A glutamate stands out on one helix of this target, a VapC family toxin from an actinomycete type II toxin-antitoxin system, with aspartates to one side and hydrophobic side chains to the other. The binder is a nanobody that spans this mixed surface. Every structure here is computed, and every effect on binding is a model's judgment of the interface, not a measurement.

Target sequence: MTSAFEPAHRWYLDTSAALKLFADEAESDALEQAILESSPQIFSSTLLETELRRVAVRHPEIAQSEISDFLQSIELVTLTQAAFRLAGQLPGATLRSLDALHLTAALLGGASAIVTYDRRLQAAARNMGLTALAPGQTQLP

Starting nanobody: EVQLVESGGGVVQPGGSLRLSCVASRITLNSPMMAWYRQTPGNQRDWLATIMLNRPNSYADSVKGRFTVSRDNAKNTVYLQMNSLRPEDTALYYCRDGKYGYWGQGTLVTVSS

A model of the two together, with the target as the first chain:
């Protein structure tokens, strides 16, 4: 019944992108349209769980139950010891640890693109040959 | 084995209504974006509507005001309510789960006088 009729392509969402699906932010409509047009499988990692729950702590209007519902709605790959080891070895002397973990999770999870609105993470992804997407983000000259 | 099954298709006169269902086995239909599409004889698959988890649902211009999406989490089911049907709505209708990327097999809707 269900099938792999179309080749799977997978987009890894970091926290900045996940927030735009979760809440109304400036780029939320553009991200929605990009996902509808491309029909990717979307995923993230267990790092997202910590980061989103910290958002709800800082913003009491967001209930932890809403975060739990959203996290159950997307695939989360586990950050294993092997993932931490690989992330620690990524090239780039200025690459920060959390960005390295996101990139590693995207690569190990088979991402065809990383979706992030953090320009430093976009640049790091491109330097590693991973497509970086930020639908609706204003390009800098 | 994971399956998405659309149902509720059939033959209806212009101006009529149908409600399509999409039910899943072995996965929860709770993706942040669940969507309905249709495919016409030209092998085009057109987006119709999206059910959002925490944001308003969205609709293609061609169906705004006539089609409504909803979900019933207790029944693991997503619905497409189609009103004021027109002959150009004749198509094979699919649901898609954005979390796992599965498509259903489709349910045929025919609008004819």
């Amino acid at each position: 019944m269900t099938s792999a009729f179309e080749p799977a392509h997978r987009w890894y969402l970091d926290t900045s992108a996940a927030l735009k699906l979760f809440a109304d932010e400036a780029e939320s409509d553009a991200l929605e349209q990009a996902i509808l047009e491309s029909s990717p499988q979307i995923f993230s990692s267990t790092l997202l769980e910590t980061e989103l729950r910290r958002v709800a702590v800082r913003h009491p209007e967001i209930a932890q139950s809403e975060i739990s519902d959203f996290l159950q709605s997307i695939e989360l790959v586990t950050l294993t010891q092997a993932a931490f080891r690989l992330a620690g070895q990524l090239p780039g002397a200025t690459l920060r640890s959390l960005d390295a973990l996101h990139l590693t999770a995207a690569l190990l999870g088979g991402a065809s693109a990383i979706v992030t609105y953090d320009r430093r993470l976009q640049a790091a992804a491109r330097n590693m040959g991973l497509t970086a997407l930020a639908p609706g983000q204003t390009q800098l000259p | 084995e994971v399956q998405l099954v659309e149902s509720g298709g059939g033959v209806v006169q212009p101006g009529g209504s149908l409600r399509l269902s999409c039910v899943a086995s072995r996965i929860t239909l709770n993706s942040p974006m669940m969507a309905w599409y249709r495919q016409t004889p030209g092998n085009q698959r057109d987006w119709l509507a999206t059910i959002m988890l925490n944001r308003p649902n969205s609709y293609a211009d061609s169906v705004k005001g006539r089609f409504t999406v909803s979900r019933d989490n207790a029944k693991n089911t997503v619905y497409l309510q189609m009103n004021s049907l027109r002959p150009e709505d004749t198509a094979l209708y699919y649901c898609r789960d954005g979390k796992y990327g599965y498509w259903g097999q489709g349910t045929l809707v025919t609008v004819s006088s």

Numbering is sequential along each chain, not by an antibody scheme. The target's glutamate is Glu32, flanked by the acidic Asp24 and Asp29 and the hydrophobic Ile35 and Leu36. Each variant is built on the best design so far, called the parent, and is compared with it.

S58R, in CDR2, is predicted to weaken binding. The parent's Ser58 hydrogen-bonds to target Glu32, whereas the variant has no reliable pose. Arginine complements the charge but may be too long for a spot that serine already reaches.

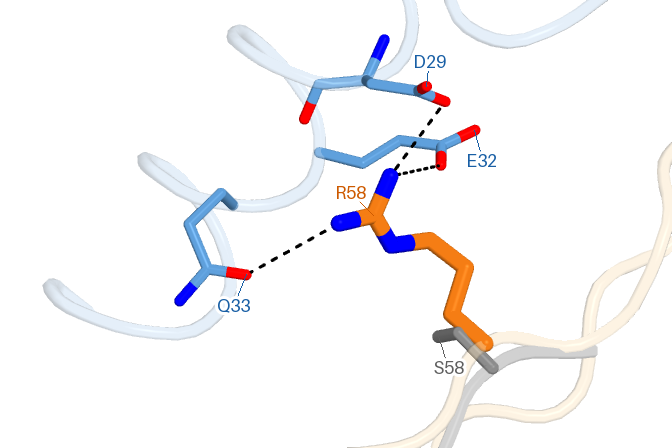
S58R near target Asp29, Glu32 and Gln33, with the old side chain gray, the new one orange and target residues blue. These views use one predicted model apiece and draw its polar contacts as dashes; the text goes by what most predictions agree on, which may be fewer bonds.

With R55V, also in CDR2, predicted affinity is far lower. The binder's Arg55 forms salt bridges with target Asp24, Asp29 and Glu32 and lies against Phe22, Ala23 and Ser28. Valine has neither the reach nor the charge, which probably explains why the model cannot place this variant with confidence.

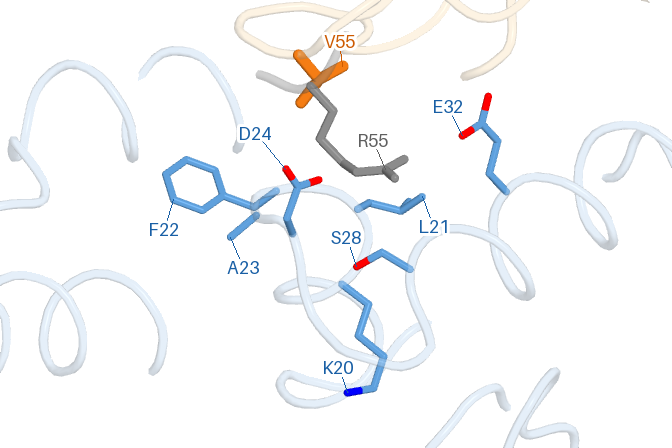
R55V, overlaid on the parent's pose, near target Asp24, Ser28 and Glu32.

S31A with R55F is expected to give a much weaker binder, again of uncertain pose. Ser31, in CDR1, only grazes target Ser73, so the lost salt bridges are the likelier cause, although the pair cannot be separated.

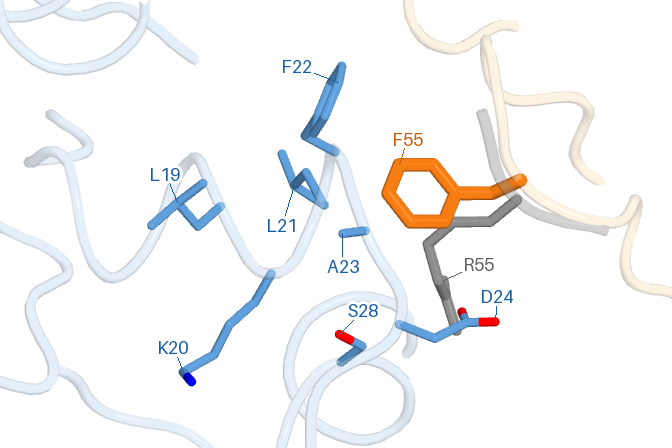
R55F, overlaid on the parent's pose, near target Phe22, Asp24 and Ser28.

S31Y alone is expected to hurt. A large ring replaces a serine that hardly meets target Ser73, and no dependable pose emerges. The parent's contacts do not explain the loss.

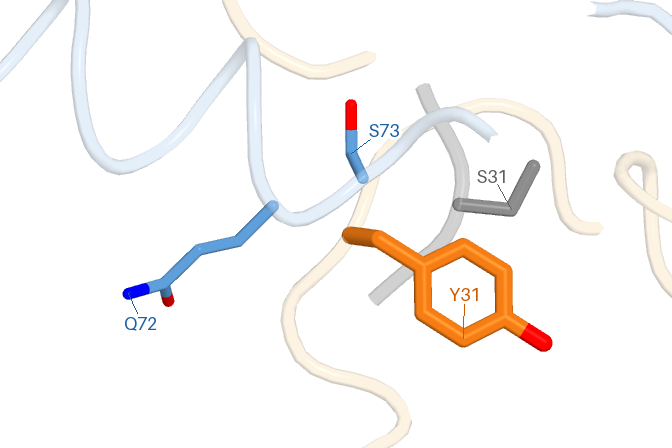
S31Y, overlaid on the parent's pose, near target Gln72 and Ser73.

R55N lowers predicted affinity and leaves the pose in doubt. Asparagine can donate hydrogen bonds, but it is short and neutral, so polarity alone seems insufficient for the target's acidic cluster.

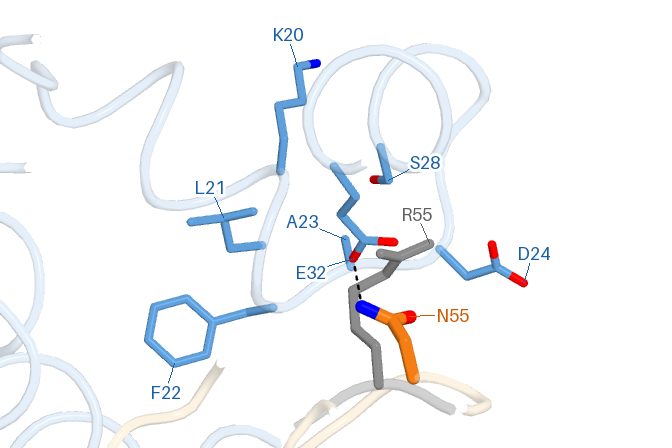
R55N near target Asp24, Ser28 and Glu32.

M33W, in CDR1, is predicted to weaken binding. The flexible Met33 nestles against target Glu32, Ile35 and Leu36. A rigid indole may fit there less easily, though the modelled complex is too uncertain to show how.

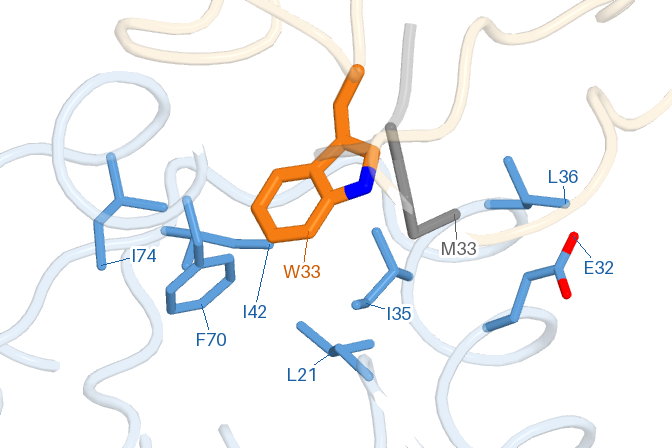
M33W among target Glu32, Ile35, Leu36 and Ile42.

Together, S31I and S58T are expected to hurt badly. Both put branched side chains in place of serines, one at the rim by target Ser73 and one hydrogen-bonded to Glu32. Threonine keeps a hydroxyl, but without a trustworthy pose neither mutation can be singled out.

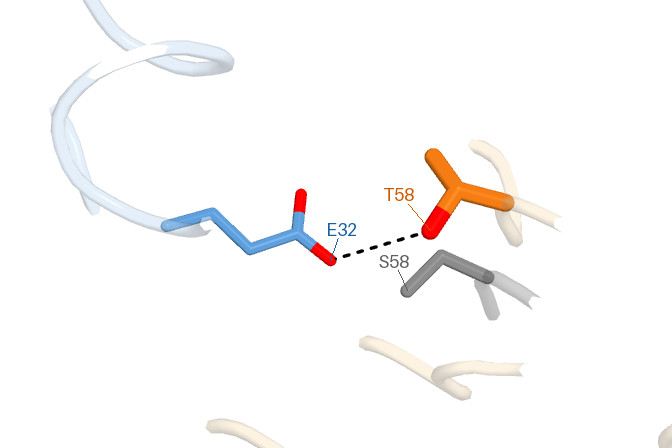
S58T beside target Glu32.

G98F, in CDR3, is predicted to strengthen binding greatly. Gly98 only brushes target Pro40, Gln41 and Ile42. Phe98 packs against Ile35, Leu36, Ser39 and Ile42, and its backbone hydrogen-bonds to that of Ile42, while the backbone of binder Lys99 gains a bond to Gln41. The ring apparently covers a hydrophobic patch that glycine left bare, helping to seat the loop along the target's strand. This variant becomes the parent.

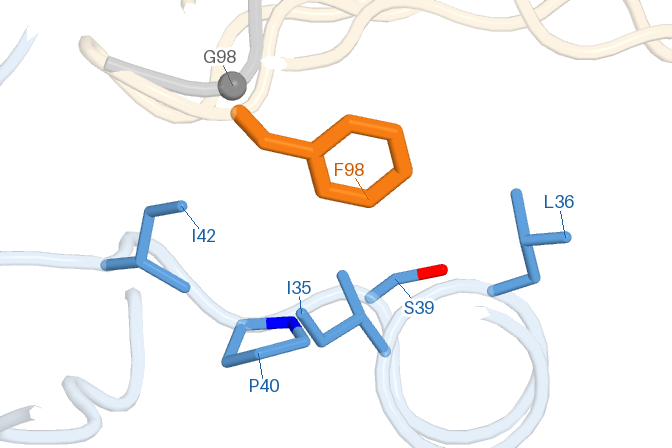
G98F among target Ile35, Leu36, Ser39, Pro40 and Ile42.

When R55N is tried on this parent, predicted affinity is far lower. Arg55 here rests on target Leu21, Ala23 and Ser28 and retains its salt bridges, while the asparagine variant has no convincing pose. The added CDR3 packing does not seem to replace the charge pairing.

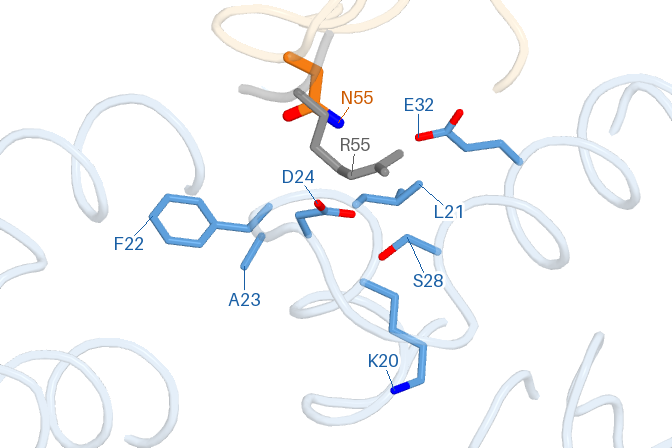
R55N, overlaid on the parent's pose, near target Leu21, Asp24 and Glu32.

A35G, in CDR1, is expected to give a weaker binder. Ala35 makes a marginal contact with target Leu36 that glycine loses, although binder Pro32 picks up packing on Phe70. The contacts explain little, but glycine may loosen the nanobody's own structure.

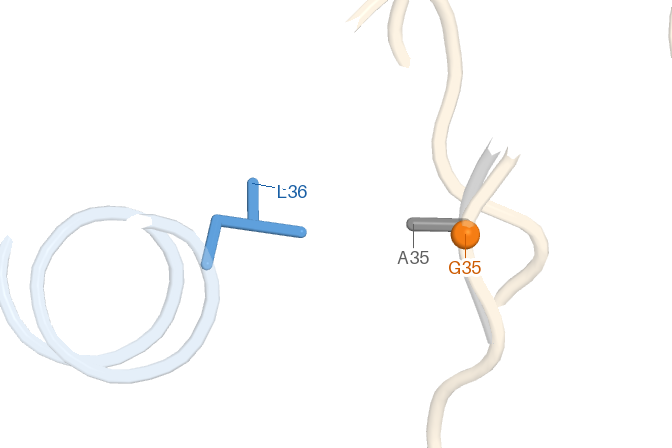
A35G near target Leu36.

P32F in CDR1 and P56R in CDR2 together make predicted affinity much higher. Pro32 rests on target Ser73, whereas Phe32 reaches Leu21, Ile42, Phe70, Ser73 and Ile74. It also makes a backbone hydrogen bond with Ser73, plausibly using the amide hydrogen that proline lacks. Pro56 has no lasting contact, but Arg56 forms salt bridges with Asp24 and Asp29 and bonds to Asp24 through its backbone. Binder Tyr37 and Arg96 lose their bonds to the target's backbone. Either mutation could account for the gain, and both pass into the new parent.

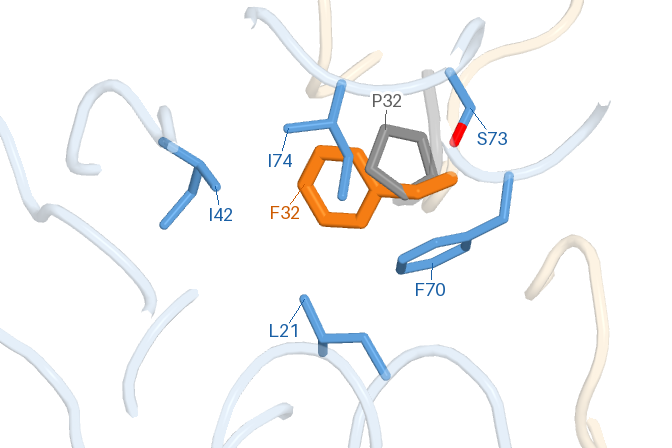
P32F among target Leu21, Ile42, Phe70, Ser73 and Ile74.

R56N leaves predicted affinity about the same. The links from position 56 to target Asp24 and Asp29 disappear, as does a hydrogen bond from binder Thr50 to Glu32, while Tyr37 and Arg96 regain their bonds to the target's backbone. Arg56 thus appears dispensable, but with no gain the parent stays.

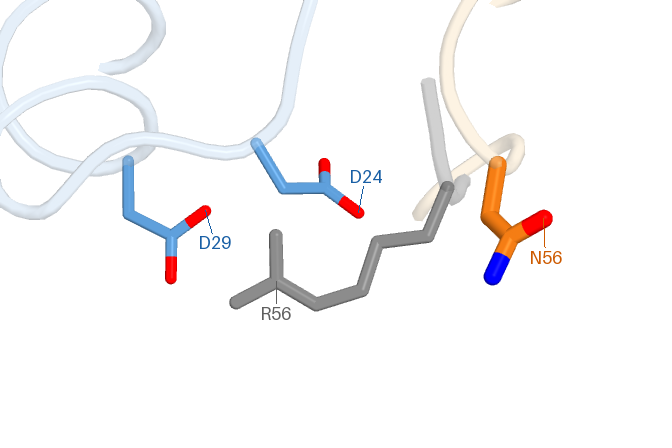
R56N near target Asp24 and Asp29.

S31D combined with R55S is expected to hurt. Asp31 skims target Ser73 just as serine does, while Ser55 loses hold of the acidic cluster and the nanobody shifts. The missing Arg55 is the likelier cause, and its neighbor Arg56 apparently cannot make up for it.

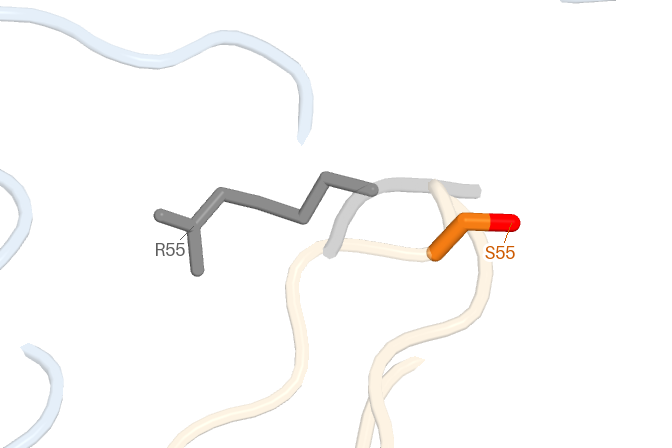
R55S, with the parent overlaid on the variant's pose and no target residue close enough to draw.

R56K is predicted to make little difference, and the parent is kept. Lysine still lies against target Asp24 and pairs with Asp29, but gives up the salt bridge and hydrogen bond to Asp24. This again suggests a tolerant position.

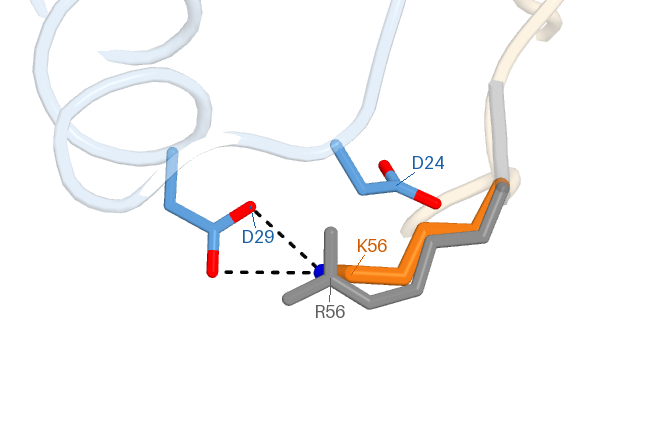
R56K beside target Asp24 and Asp29.

M33W with R55Y is predicted to weaken binding severely. In a shifted pose, Tyr55 abandons the acidic cluster and merely grazes target Glu66. Trp33 keeps Ile35 but trades Glu32 and Leu36 for Leu21 and Ile42, which the binder's Phe32 loses along with its backbone bond to Ser73. The rings may compete for one patch, though the loss of Arg55 confounds that reading.

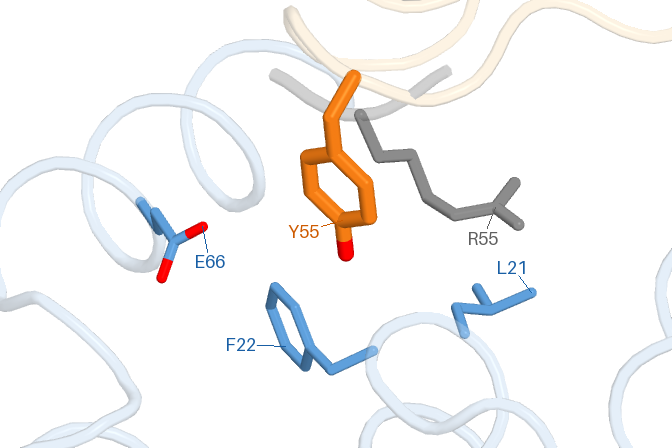
R55Y near target Leu21, Phe22 and Glu66, with the parent overlaid on the variant's pose.

With L29S in CDR1 and R56P, predicted affinity is essentially unchanged, so neither is carried forward. Leu29 has no stable contact and Ser29 only brushes target Gln72, while Pro56 gives up Asp24 and Asp29. Since restoring the proline costs so little, P32F probably supplied most of the earlier joint gain.

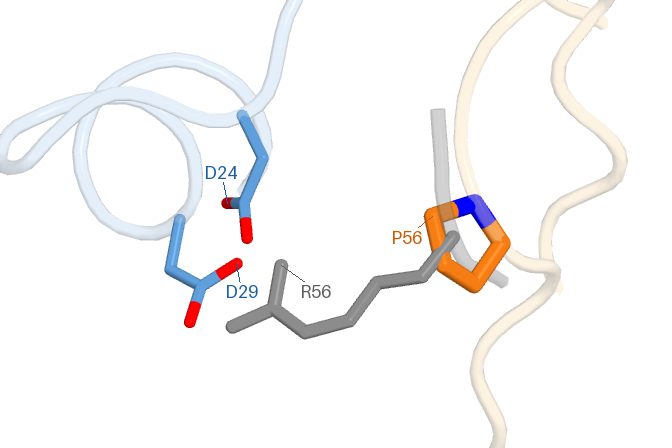
R56P near target Asp24 and Asp29.

K99E, in CDR3, is expected to produce a weaker binder. Lys99 hydrogen-bonds to the backbone of target Gln72 and rests on Ser73. Glutamate keeps the packing but cannot donate that bond, and binder Phe32 also loses its backbone bond to Ser73. A negative charge may be unwelcome so near target Glu75.

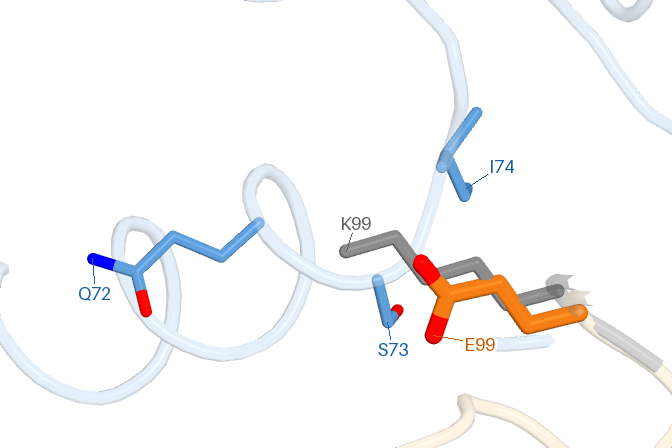
K99E beside target Gln72, Ser73 and Ile74.

N54F, in CDR2, is expected to help. Asn54 packs only on target Phe22, whereas Phe54 extends to Asp69 and Phe70, probably benefiting from the aromatic rings around it. Binder Asn30 gains a hydrogen bond to the Gln72 backbone, and Tyr37 bonds to Leu36 and Ser39, while Thr50 lets go of Glu32 and Met52 of Leu21. The mutation is kept.

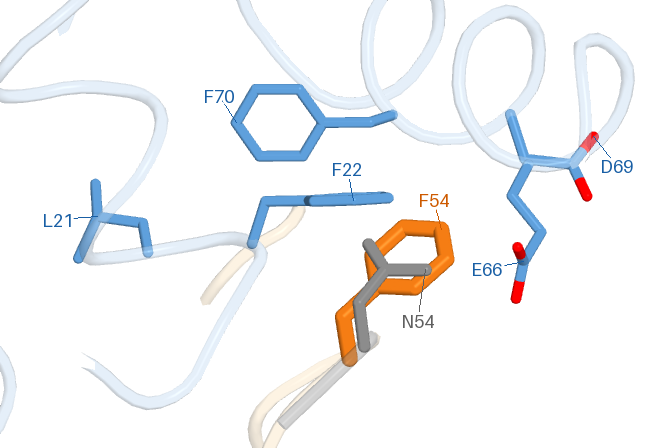
N54F among target Leu21, Phe22, Glu66, Asp69 and Phe70.

The best design overall carries P32F, N54F, P56R and G98F. Its interface is modelled with confidence, and its predicted affinity is far higher than that of the starting nanobody.

Final nanobody: EVQLVESGGGVVQPGGSLRLSCVASRITLNSFMMAWYRQTPGNQRDWLATIMLFRRNSYADSVKGRFTVSRDNAKNTVYLQMNSLRPEDTALYYCRDFKYGYWGQGTLVTVSS

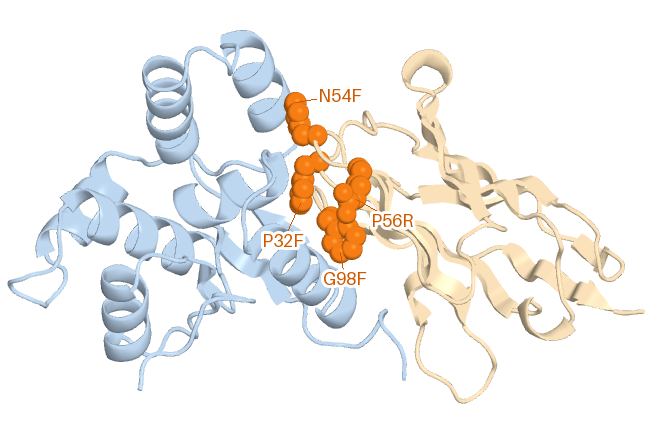
The whole final complex, with the target pale blue, the binder pale orange and the side chains that differ from the start as orange spheres.

Against this target, the predictions favor an arginine anchor combined with aromatic cover of the hydrophobic surface. The binder's Arg55 supplies a long, positive side chain for target Asp24, Asp29 and Glu32, and every variant that replaces it is predicted to bind more weakly. Phenylalanine suits binder position 98 over target Ile35 and Leu36, position 54 by Phe22 and Phe70, and, by inference, position 32 against Leu21, Ile42 and Ile74. Backbone hydrogen bonds to target Ile42 and Ser73 accompany this packing, and binder Lys99 provides a donor for the Gln72 backbone.

Position 56 accepts charged and neutral residues alike, so a modelled salt bridge need not add affinity. The predictions argue against tryptophan in place of Met33, glutamate at 99, glycine at 35 and larger side chains in place of Ser31 or Ser58. Bulk is favored where it meets uncovered hydrophobic surface without displacing an existing anchor.